An exposed strand edge flanked by acidic loops is an awkward surface to grip: a binder must satisfy backbone polar groups and carboxylates that water already serves well, while covering scattered nonpolar patches. This site belongs to a tail protein from metagenomes, possibly a single domain of it.

Target sequence: MPRVSFSLATRGTFSKTVSVPAEEFGRPNTNPPDIVDQDNLTLYKFTLDTDLITYKLPVPSDWAGGDIKFWVVWTNDGGVDDNGKAAKWQLDYQIGDEGDAVSGSHANSPKSVEDTYDSDSGWVEHHTGYMAIAADDFSGKLCIYAKLSAVTPVGAALTCEPHLIGMCYTNRAVWGRKP

Starting design, a 77-residue helical minibinder: QSRDEYIVKKFERFVKNMRKKMKNASAEDLEEIKQQAKIALENNGFFVQFLEESENEELVKQLKQRAAEFLEEIFKQ

Predicted complex (target, then binder):
């Protein structure tokens, strides 16, 4: 089914998915990932435990409750040397609303997801599992301020650093609600 | 493709690639590759995180059993 999925218990809502290409993230002055052009794609190459990018996600006006789930679309050029090896992505976040200071730490516990490179060929696209931001963290709030980084995995680390293609997220949304 | 179909495909691709890597491995590398597979398919590995996404309890049990059988098989070699 295209972009609409309902359970019998959630009539009037659907799953909404948004794709955020790497270049739509903010790049900090300190420790941005390297920019890599592979054919017609702009990729961000992450040094583990060091590089980060930012994303400002307004809580969607059509949000129907529930968690927002994120996953990473990524690749690298390690090929056979990286087949079966791991990349781990981490999402640090804080919640903002009218009157809050914009300075401070990301107070919420970070989310992370690990994935493997599963090909003998370089430059094969991979999608991670989900990182979920709990509804209770942002319900009734204005914005989620996120940082995305690549961190040391539990599995054997890639020989070649992971490259970000983009990040997707999904949440339940209400039919027909205008922003 | 449904998310459950993707999880199955992800598991099957990983196992296929691990078998290929082991077939071509030196005796020195073989134990390391077995440990990589164990870490990936057990606690805190990538596959456990994928299984948590599924609401299909029968599929999750099946895939856990397939992962355990694979690990038992490769550690006997």
């Amino acid at each position: 089914m295209p972009r609409v999925s309902f359970s019998l218990a959630t009539r009037g809502t659907f799953s909404k998915t948004v794709s955020v290409p790497a270049e739509e993230f903010g790049r900090p002055n300190t420790n941005p990932p390297d920019i890599v052009d592979q054919d017609n794609l702009t990729l961000y190459k992450f040094t583990l435990d060091t590089d980060l990018i930012t994303y400002k996600l307004p809580v969607p006006s059509d949000w129907a409750g529930g968690d927002i789930k994120f996953w990473v679309v990524w690749t690298n050029d390690g090929g056979v040397d990286d087949n079966g090896k791991a990349a781990k992505w981490q999402l640090d976040y804080q919640i903002g609303d009218e009157g809050d200071a914009v300075s401070g730490s990301h107070a919420n516990s970070p989310k992370s997801v690990e994935d493997t490179y599963d090909s003998d060929s370089g430059w094969v696209e991979h999608h991670t599992g989900y990182m979920a931001i709990a509804a209770d963290d942002f319900s009734g709030k204005l914005c989620i301020y996120a940082k995305l980084s690549a961190v040391t995995p539990v599995g054997a680390a890639l020989t070649c650093e992971p490259h970000l293609i983009g990040m997707c997220y999904t949440n339940r949304a209400v039919w027909g609600r205008k922003p | 493709q449904s998310r459950d179909e993707y999880i199955v495909k992800k598991f099957e691709r990983f196992v296929k690639n691990m078998r290929k890597k082991m077939k071509n491995a030196s005796a020195e590398d073989l134990e390391e590759i077995k440990q990589q597979a164990k870490i990936a398919l057990e606690n805190n590995g990538f596959f456990v995180q994928f299984l948590e996404e599924s609401e299909n309890e029968e599929l999750v049990k099946q895939l856990k059993q397939r992962a355990a059988e694979f690990l038992e098989e490769i550690f006997k070699q």

All structures and binding changes here are computational predictions, not observations. Each variant is compared with the parent sequence, the best design so far, and substitutions are always in the binder.

K10M with M18I and F46L is a far poorer predicted binder. In the parent, K10 on helix 1 forms salt bridges with target D115 and D118, M18 grazes target N83 and G84, and F46 on helix 3 covers the target's E114–T116 strand. The variant cannot be placed reliably; lost charge pairing and reduced strand coverage are both plausible causes.

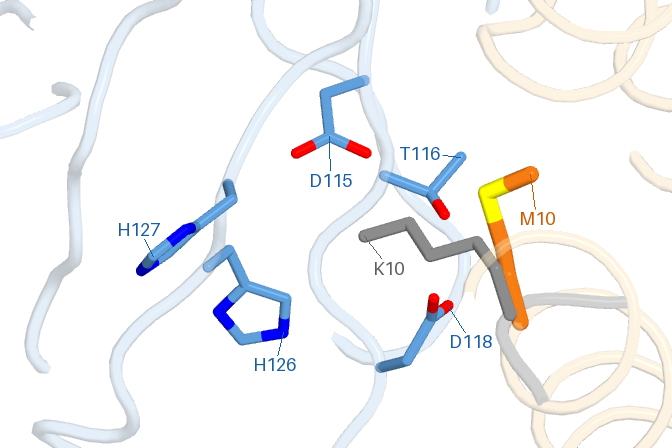
K10M laid onto the parent's pose near target D115 and D118, with the old side chain gray, the new one orange and target residues blue. Only one of the repeated predictions is pictured each time, with dashes for its possible hydrogen bonds; the description keeps to bonds found in a majority of the models.

R3L, on helix 1, ranks far lower. Arginine hydrogen-bonds to target Y130 and the T128 backbone, whereas leucine can only rest against Y130. Binder E53 also loses its bond to the Y130 backbone, suggesting that arginine's polar tip secures this end of the interface.

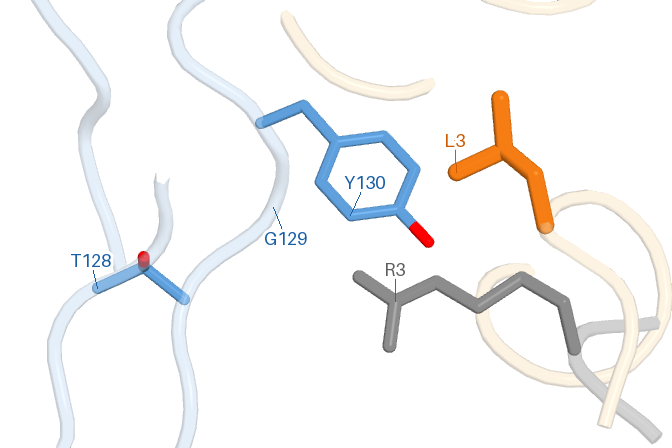
R3L beside target T128, G129 and Y130.

Together, F14L, N17E and E53D are expected to hurt. Leucine only brushes target T116, which F14 covered. E17 exchanges a hydrogen bond to the target's D118 backbone for one to N83, and brings negative charge near target D120. D53 retains the bond to the target's Y130 backbone, so the helix 1 changes look more suspect, though none is isolated.

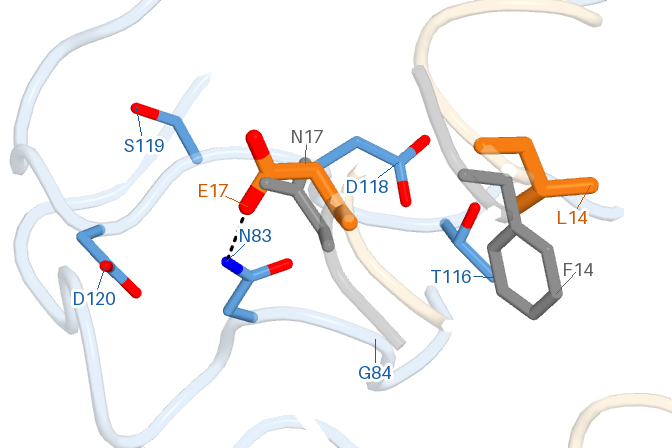
N17E and F14L near target N83, T116, D118 and D120.

The variant with N17I, M18Q and Q49N ranks far below the parent. Isoleucine lies against target N83, D118 and S119, but its side chain cannot bond to the D118 backbone. Position 18 stays peripheral, while N49 on helix 3 touches target V113 without reaching the E114 backbone. Either missing hydrogen bond could contribute.

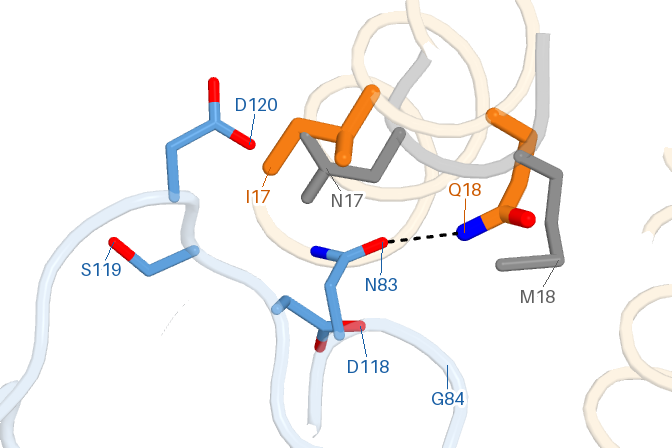
N17I and M18Q near target N83, G84 and D118.

Combining K20N, Q49N and E53V is predicted to be very damaging. The salt bridge from K20 to target D120 disappears, N49 shifts its bond from the target's E114 backbone to S112, and V53 gives up the bond to the target's Y130 backbone. New contacts, including one from V53 to target K69, apparently fail to compensate.

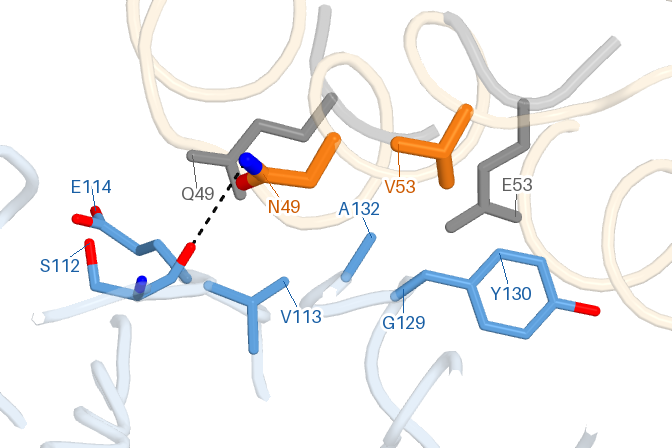
Q49N and E53V with target S112, E114 and Y130.

Y6Q, K10N and F50H give a much poorer predicted binder, with no dependable placement. Parent Y6 bonds to the target's H127 backbone, and F50 covers target T128 and G129. Smaller, more polar replacements may serve that strand badly, and the charge at position 10 is again removed.

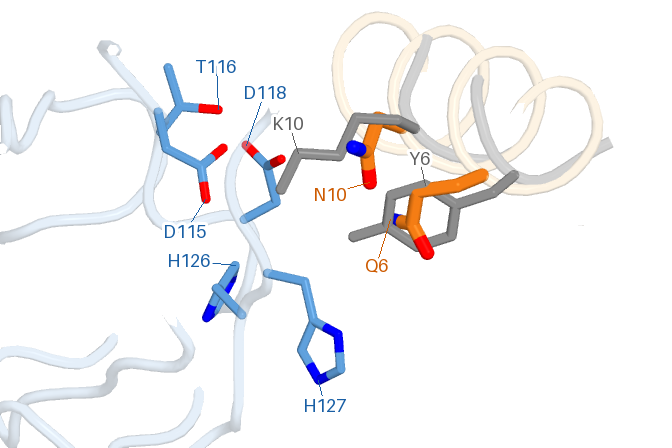
K10N and Y6Q laid onto the parent's pose near target D115, D118 and H127.

With R3F, F14K and N17K, the design ranks far lower, and its bound geometry is uncertain. Phenylalanine cannot reproduce the hydrogen bonds of R3, K14 puts a charge where a ring met target T116, and K17 replaces the short amide facing the target's D118 backbone. Their separate costs are unknown.

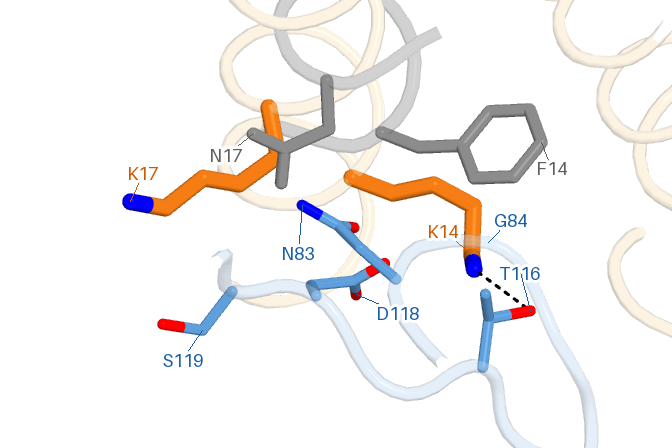
N17K and F14K near target N83, T116 and D118.

N17K accompanied by Q36A and F50V is expected to hurt badly. No convincing complex emerges. Beyond changing position 17, the variant shrinks Q36 on helix 2, which meets target A156, and removes the ring over target T128 and G129. Extra positive charge near the acidic loop is evidently not enough here.

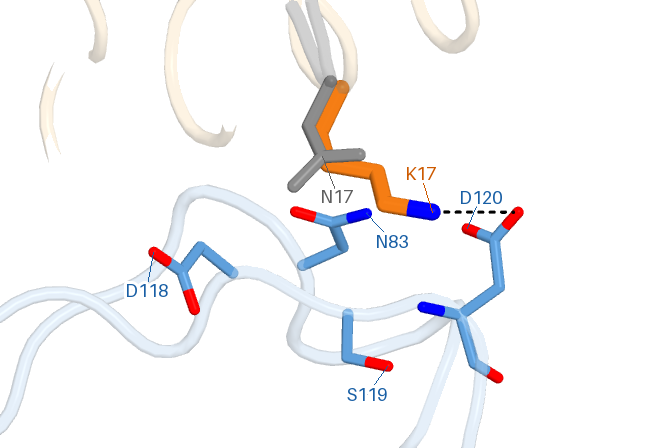
N17K beside target N83, D118 and D120.

E53Q alone ranks lower. Glutamine still touches target Y130 and bonds to its backbone, but no longer meets G129. With so little structural change, a preference for negative charge is possible, although no salt bridge explains it.

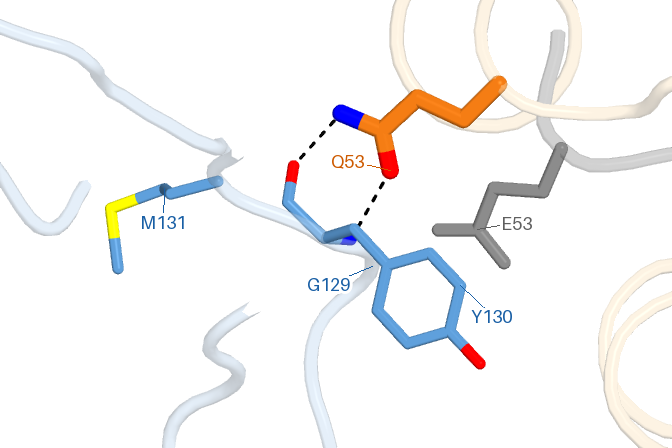
E53Q beside target G129, Y130 and M131.

Q36N, Q49N and E53D together make a better predicted binder. Each side chain loses a methylene but keeps its functional group. N36 eases away from target A156, N49 holds target V113 and the E114 backbone, and D53 preserves the contacts with target G129 and Y130. Binder F50 now also reaches target D115. Shorter side chains may allow closer seating with less flexibility to lose, but no single substitution earns the credit, and Q49N and E53D both appeared in poorer combinations. All three enter the parent sequence.

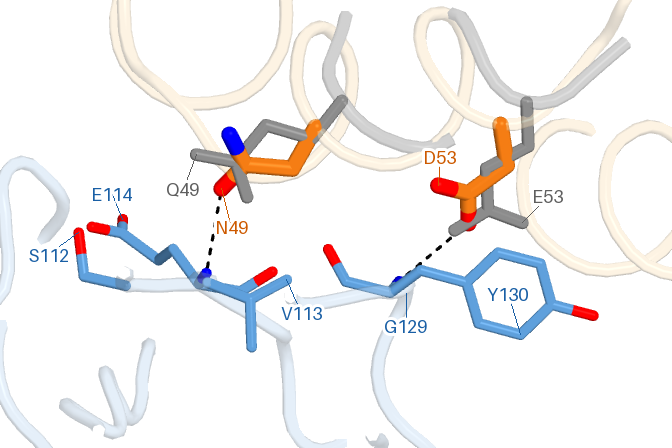
E53D and Q49N with target V113, E114, G129 and Y130.

N44G is predicted to be advantageous. This loop position only skims target E114 and V154, before and after. Elsewhere, binder K21 gains a hydrogen bond to the target's V80 backbone, and D53 loses contact with target G129. Glycine may ease the turn into helix 3, but the local contacts do not explain the gain. G44 is carried forward.

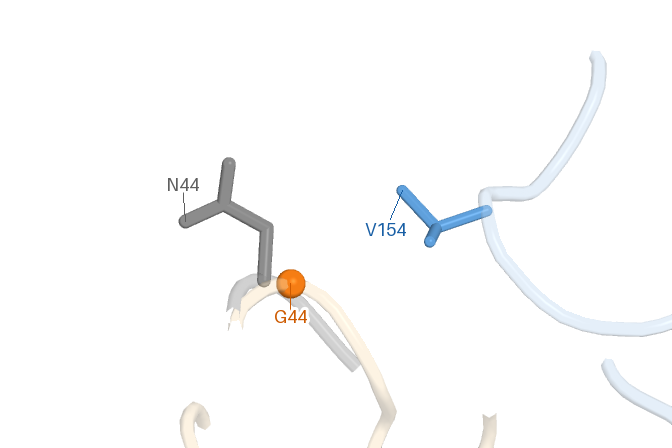
N44G near target V154.

N17I, I39Y and A40Q rank far below this new parent, and the variant has no trustworthy placement. The side-chain bond to the target's D118 backbone becomes impossible, and a bulky ring replaces I39, which sits on helix 2 against target V154 and G155. A40 has no persistent contact to lose.

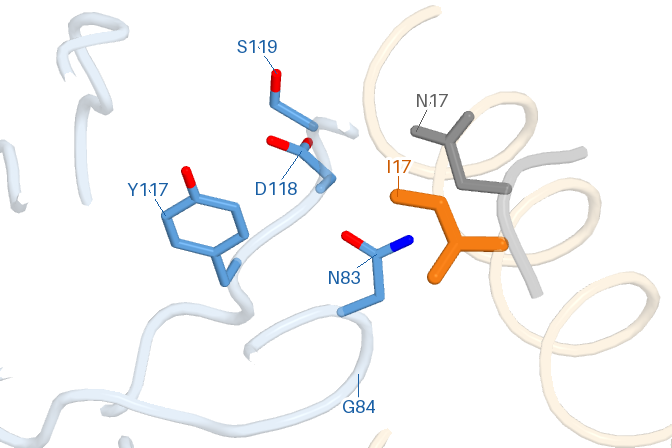
N17I among target N83, D118 and S119.

Pairing N17I and I39Y with E52K instead is also predicted to be severely damaging. I17 touches target N83, S119 and D120 without the backbone bond, Y39 meets target G155 but not V154, and K52 merely grazes target Y130. Binder F46 and F50 lose contact with target E114 and D115, respectively, hinting that helix 3 sits less well.

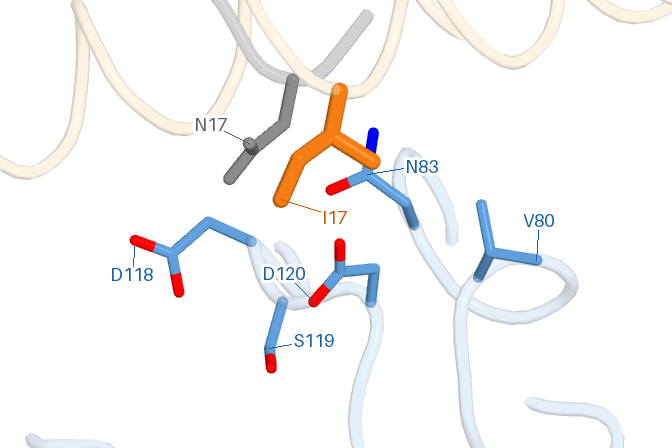
N17I with target N83, S119 and D120.

I39Y by itself yields a much poorer predicted binder. Its position on the target is unresolved, but this substitution alone suffices for a large loss. The surface at target V154 and G155 probably suits a compact aliphatic group better than a long phenol.

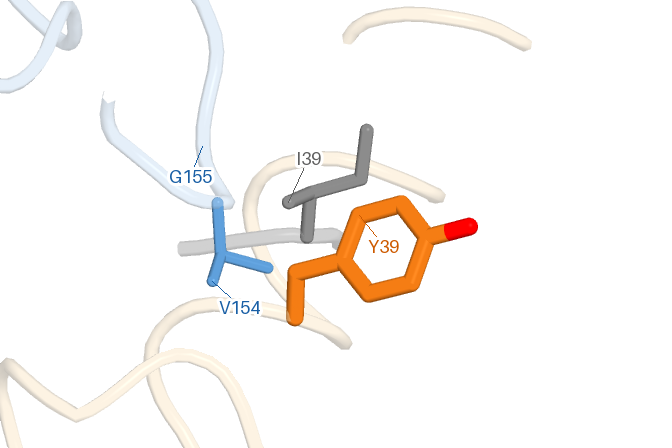
I39Y beside target V154 and G155.

Q65R is predicted to be tolerated, ranking about level with the parent. Neither side chain on helix 4 steadily touches the target. The bond from binder K21 to target V80 disappears, which suggests that it matters little. The parent keeps Q65.

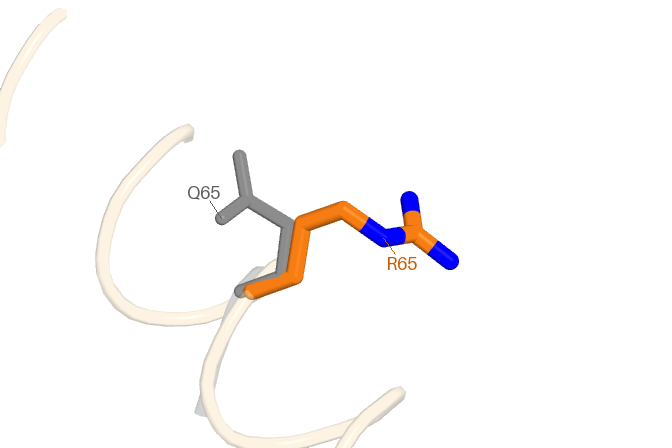
Q65R, with no target residue close enough to draw.

For N17D, the expected harm is large, and no reliable complex forms in the model. Aspartate matches asparagine in size but lacks its hydrogen-bond donor, and it adds negative charge near target D118 and D120. A need for a short, neutral amide would fit every replacement tried here.

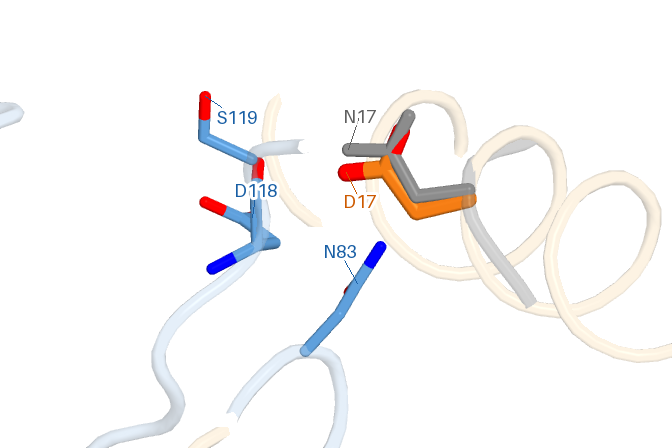
N17D laid onto the parent's pose near target N83, D118 and S119.

F46M ranks lower. Methionine touches the same target residues, E114, D115 and T116, so the contacts alone give no explanation. A rigid, flat ring plausibly covers this strand better than a flexible chain.

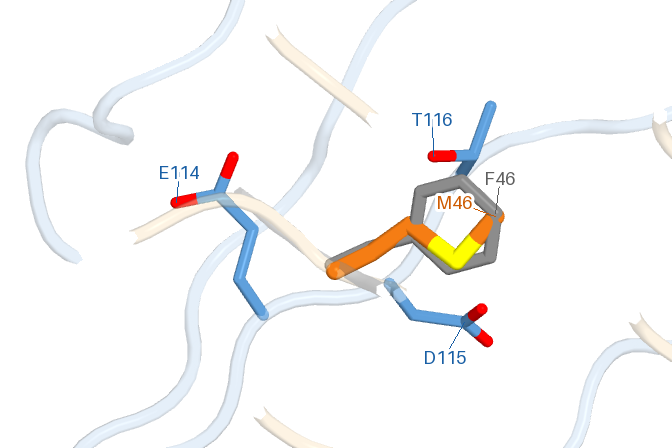
F46M over target E114, D115 and T116.

F46M combined with D53E and Q62D is a far poorer predicted binder, with an uncertain pose. Besides losing the ring, it lengthens the acid facing target Y130 and adds a charge on helix 4, where Q62 has no lasting target contact. The drop exceeds that of F46M alone, but cannot be assigned to either addition.

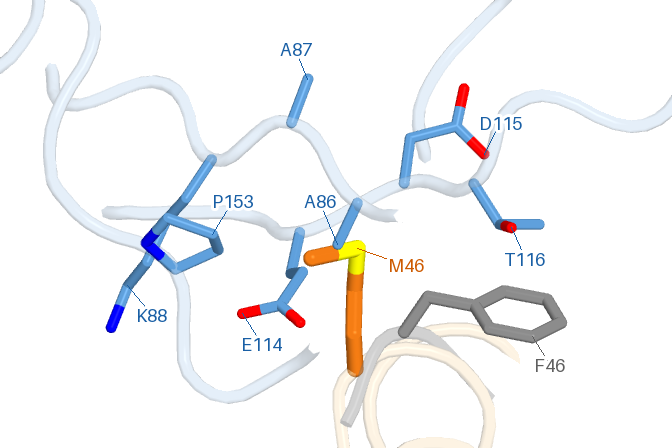
F46M laid onto the parent's pose near target E114, D115 and T116.

The best design overall carries Q36N, N44G, Q49N and E53D. It ranks higher than the start and has a confidently predicted interface.

Final sequence: QSRDEYIVKKFERFVKNMRKKMKNASAEDLEEIKQNAKIALENGGFFVNFLEDSENEELVKQLKQRAAEFLEEIFKQ

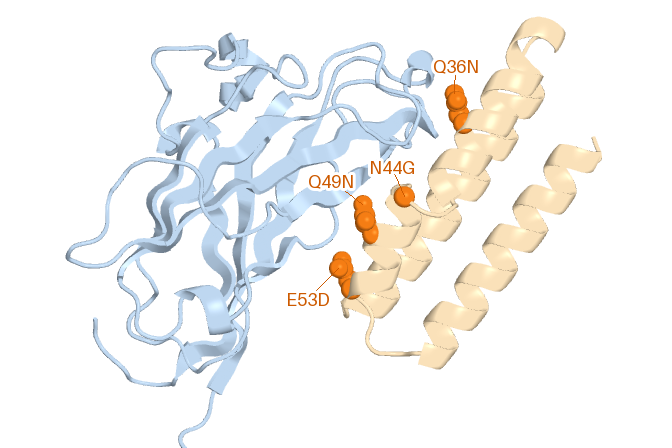
The final complex, with the target pale blue, the binder pale orange and side chains that differ from the start as orange spheres.

The predictions favor a binder whose helix 1 offers hydrogen bonds to the target's backbone and positive charge to its acids. The clearest cases are arginine at 3, reaching target T128 and Y130, and asparagine at 17, bonding to the target's D118 backbone. Lysines at 10 and 20 pair with target D115, D118 and D120, while Y6, F14 and F50 line the strands, though these binder positions were changed only in combinations.

Nonpolar coverage is best supplied by isoleucine at 39, against target V154 and G155, and phenylalanine at 46, over target E114–T116. The short polar set of N36, N49 and D53 is favored as a group, as is glycine at loop position 44. The changes to avoid are a nonpolar residue at 3, an acid at 17, a bulky ring at 39, loss of the ring at 46 and, more tentatively, a neutral residue at 53.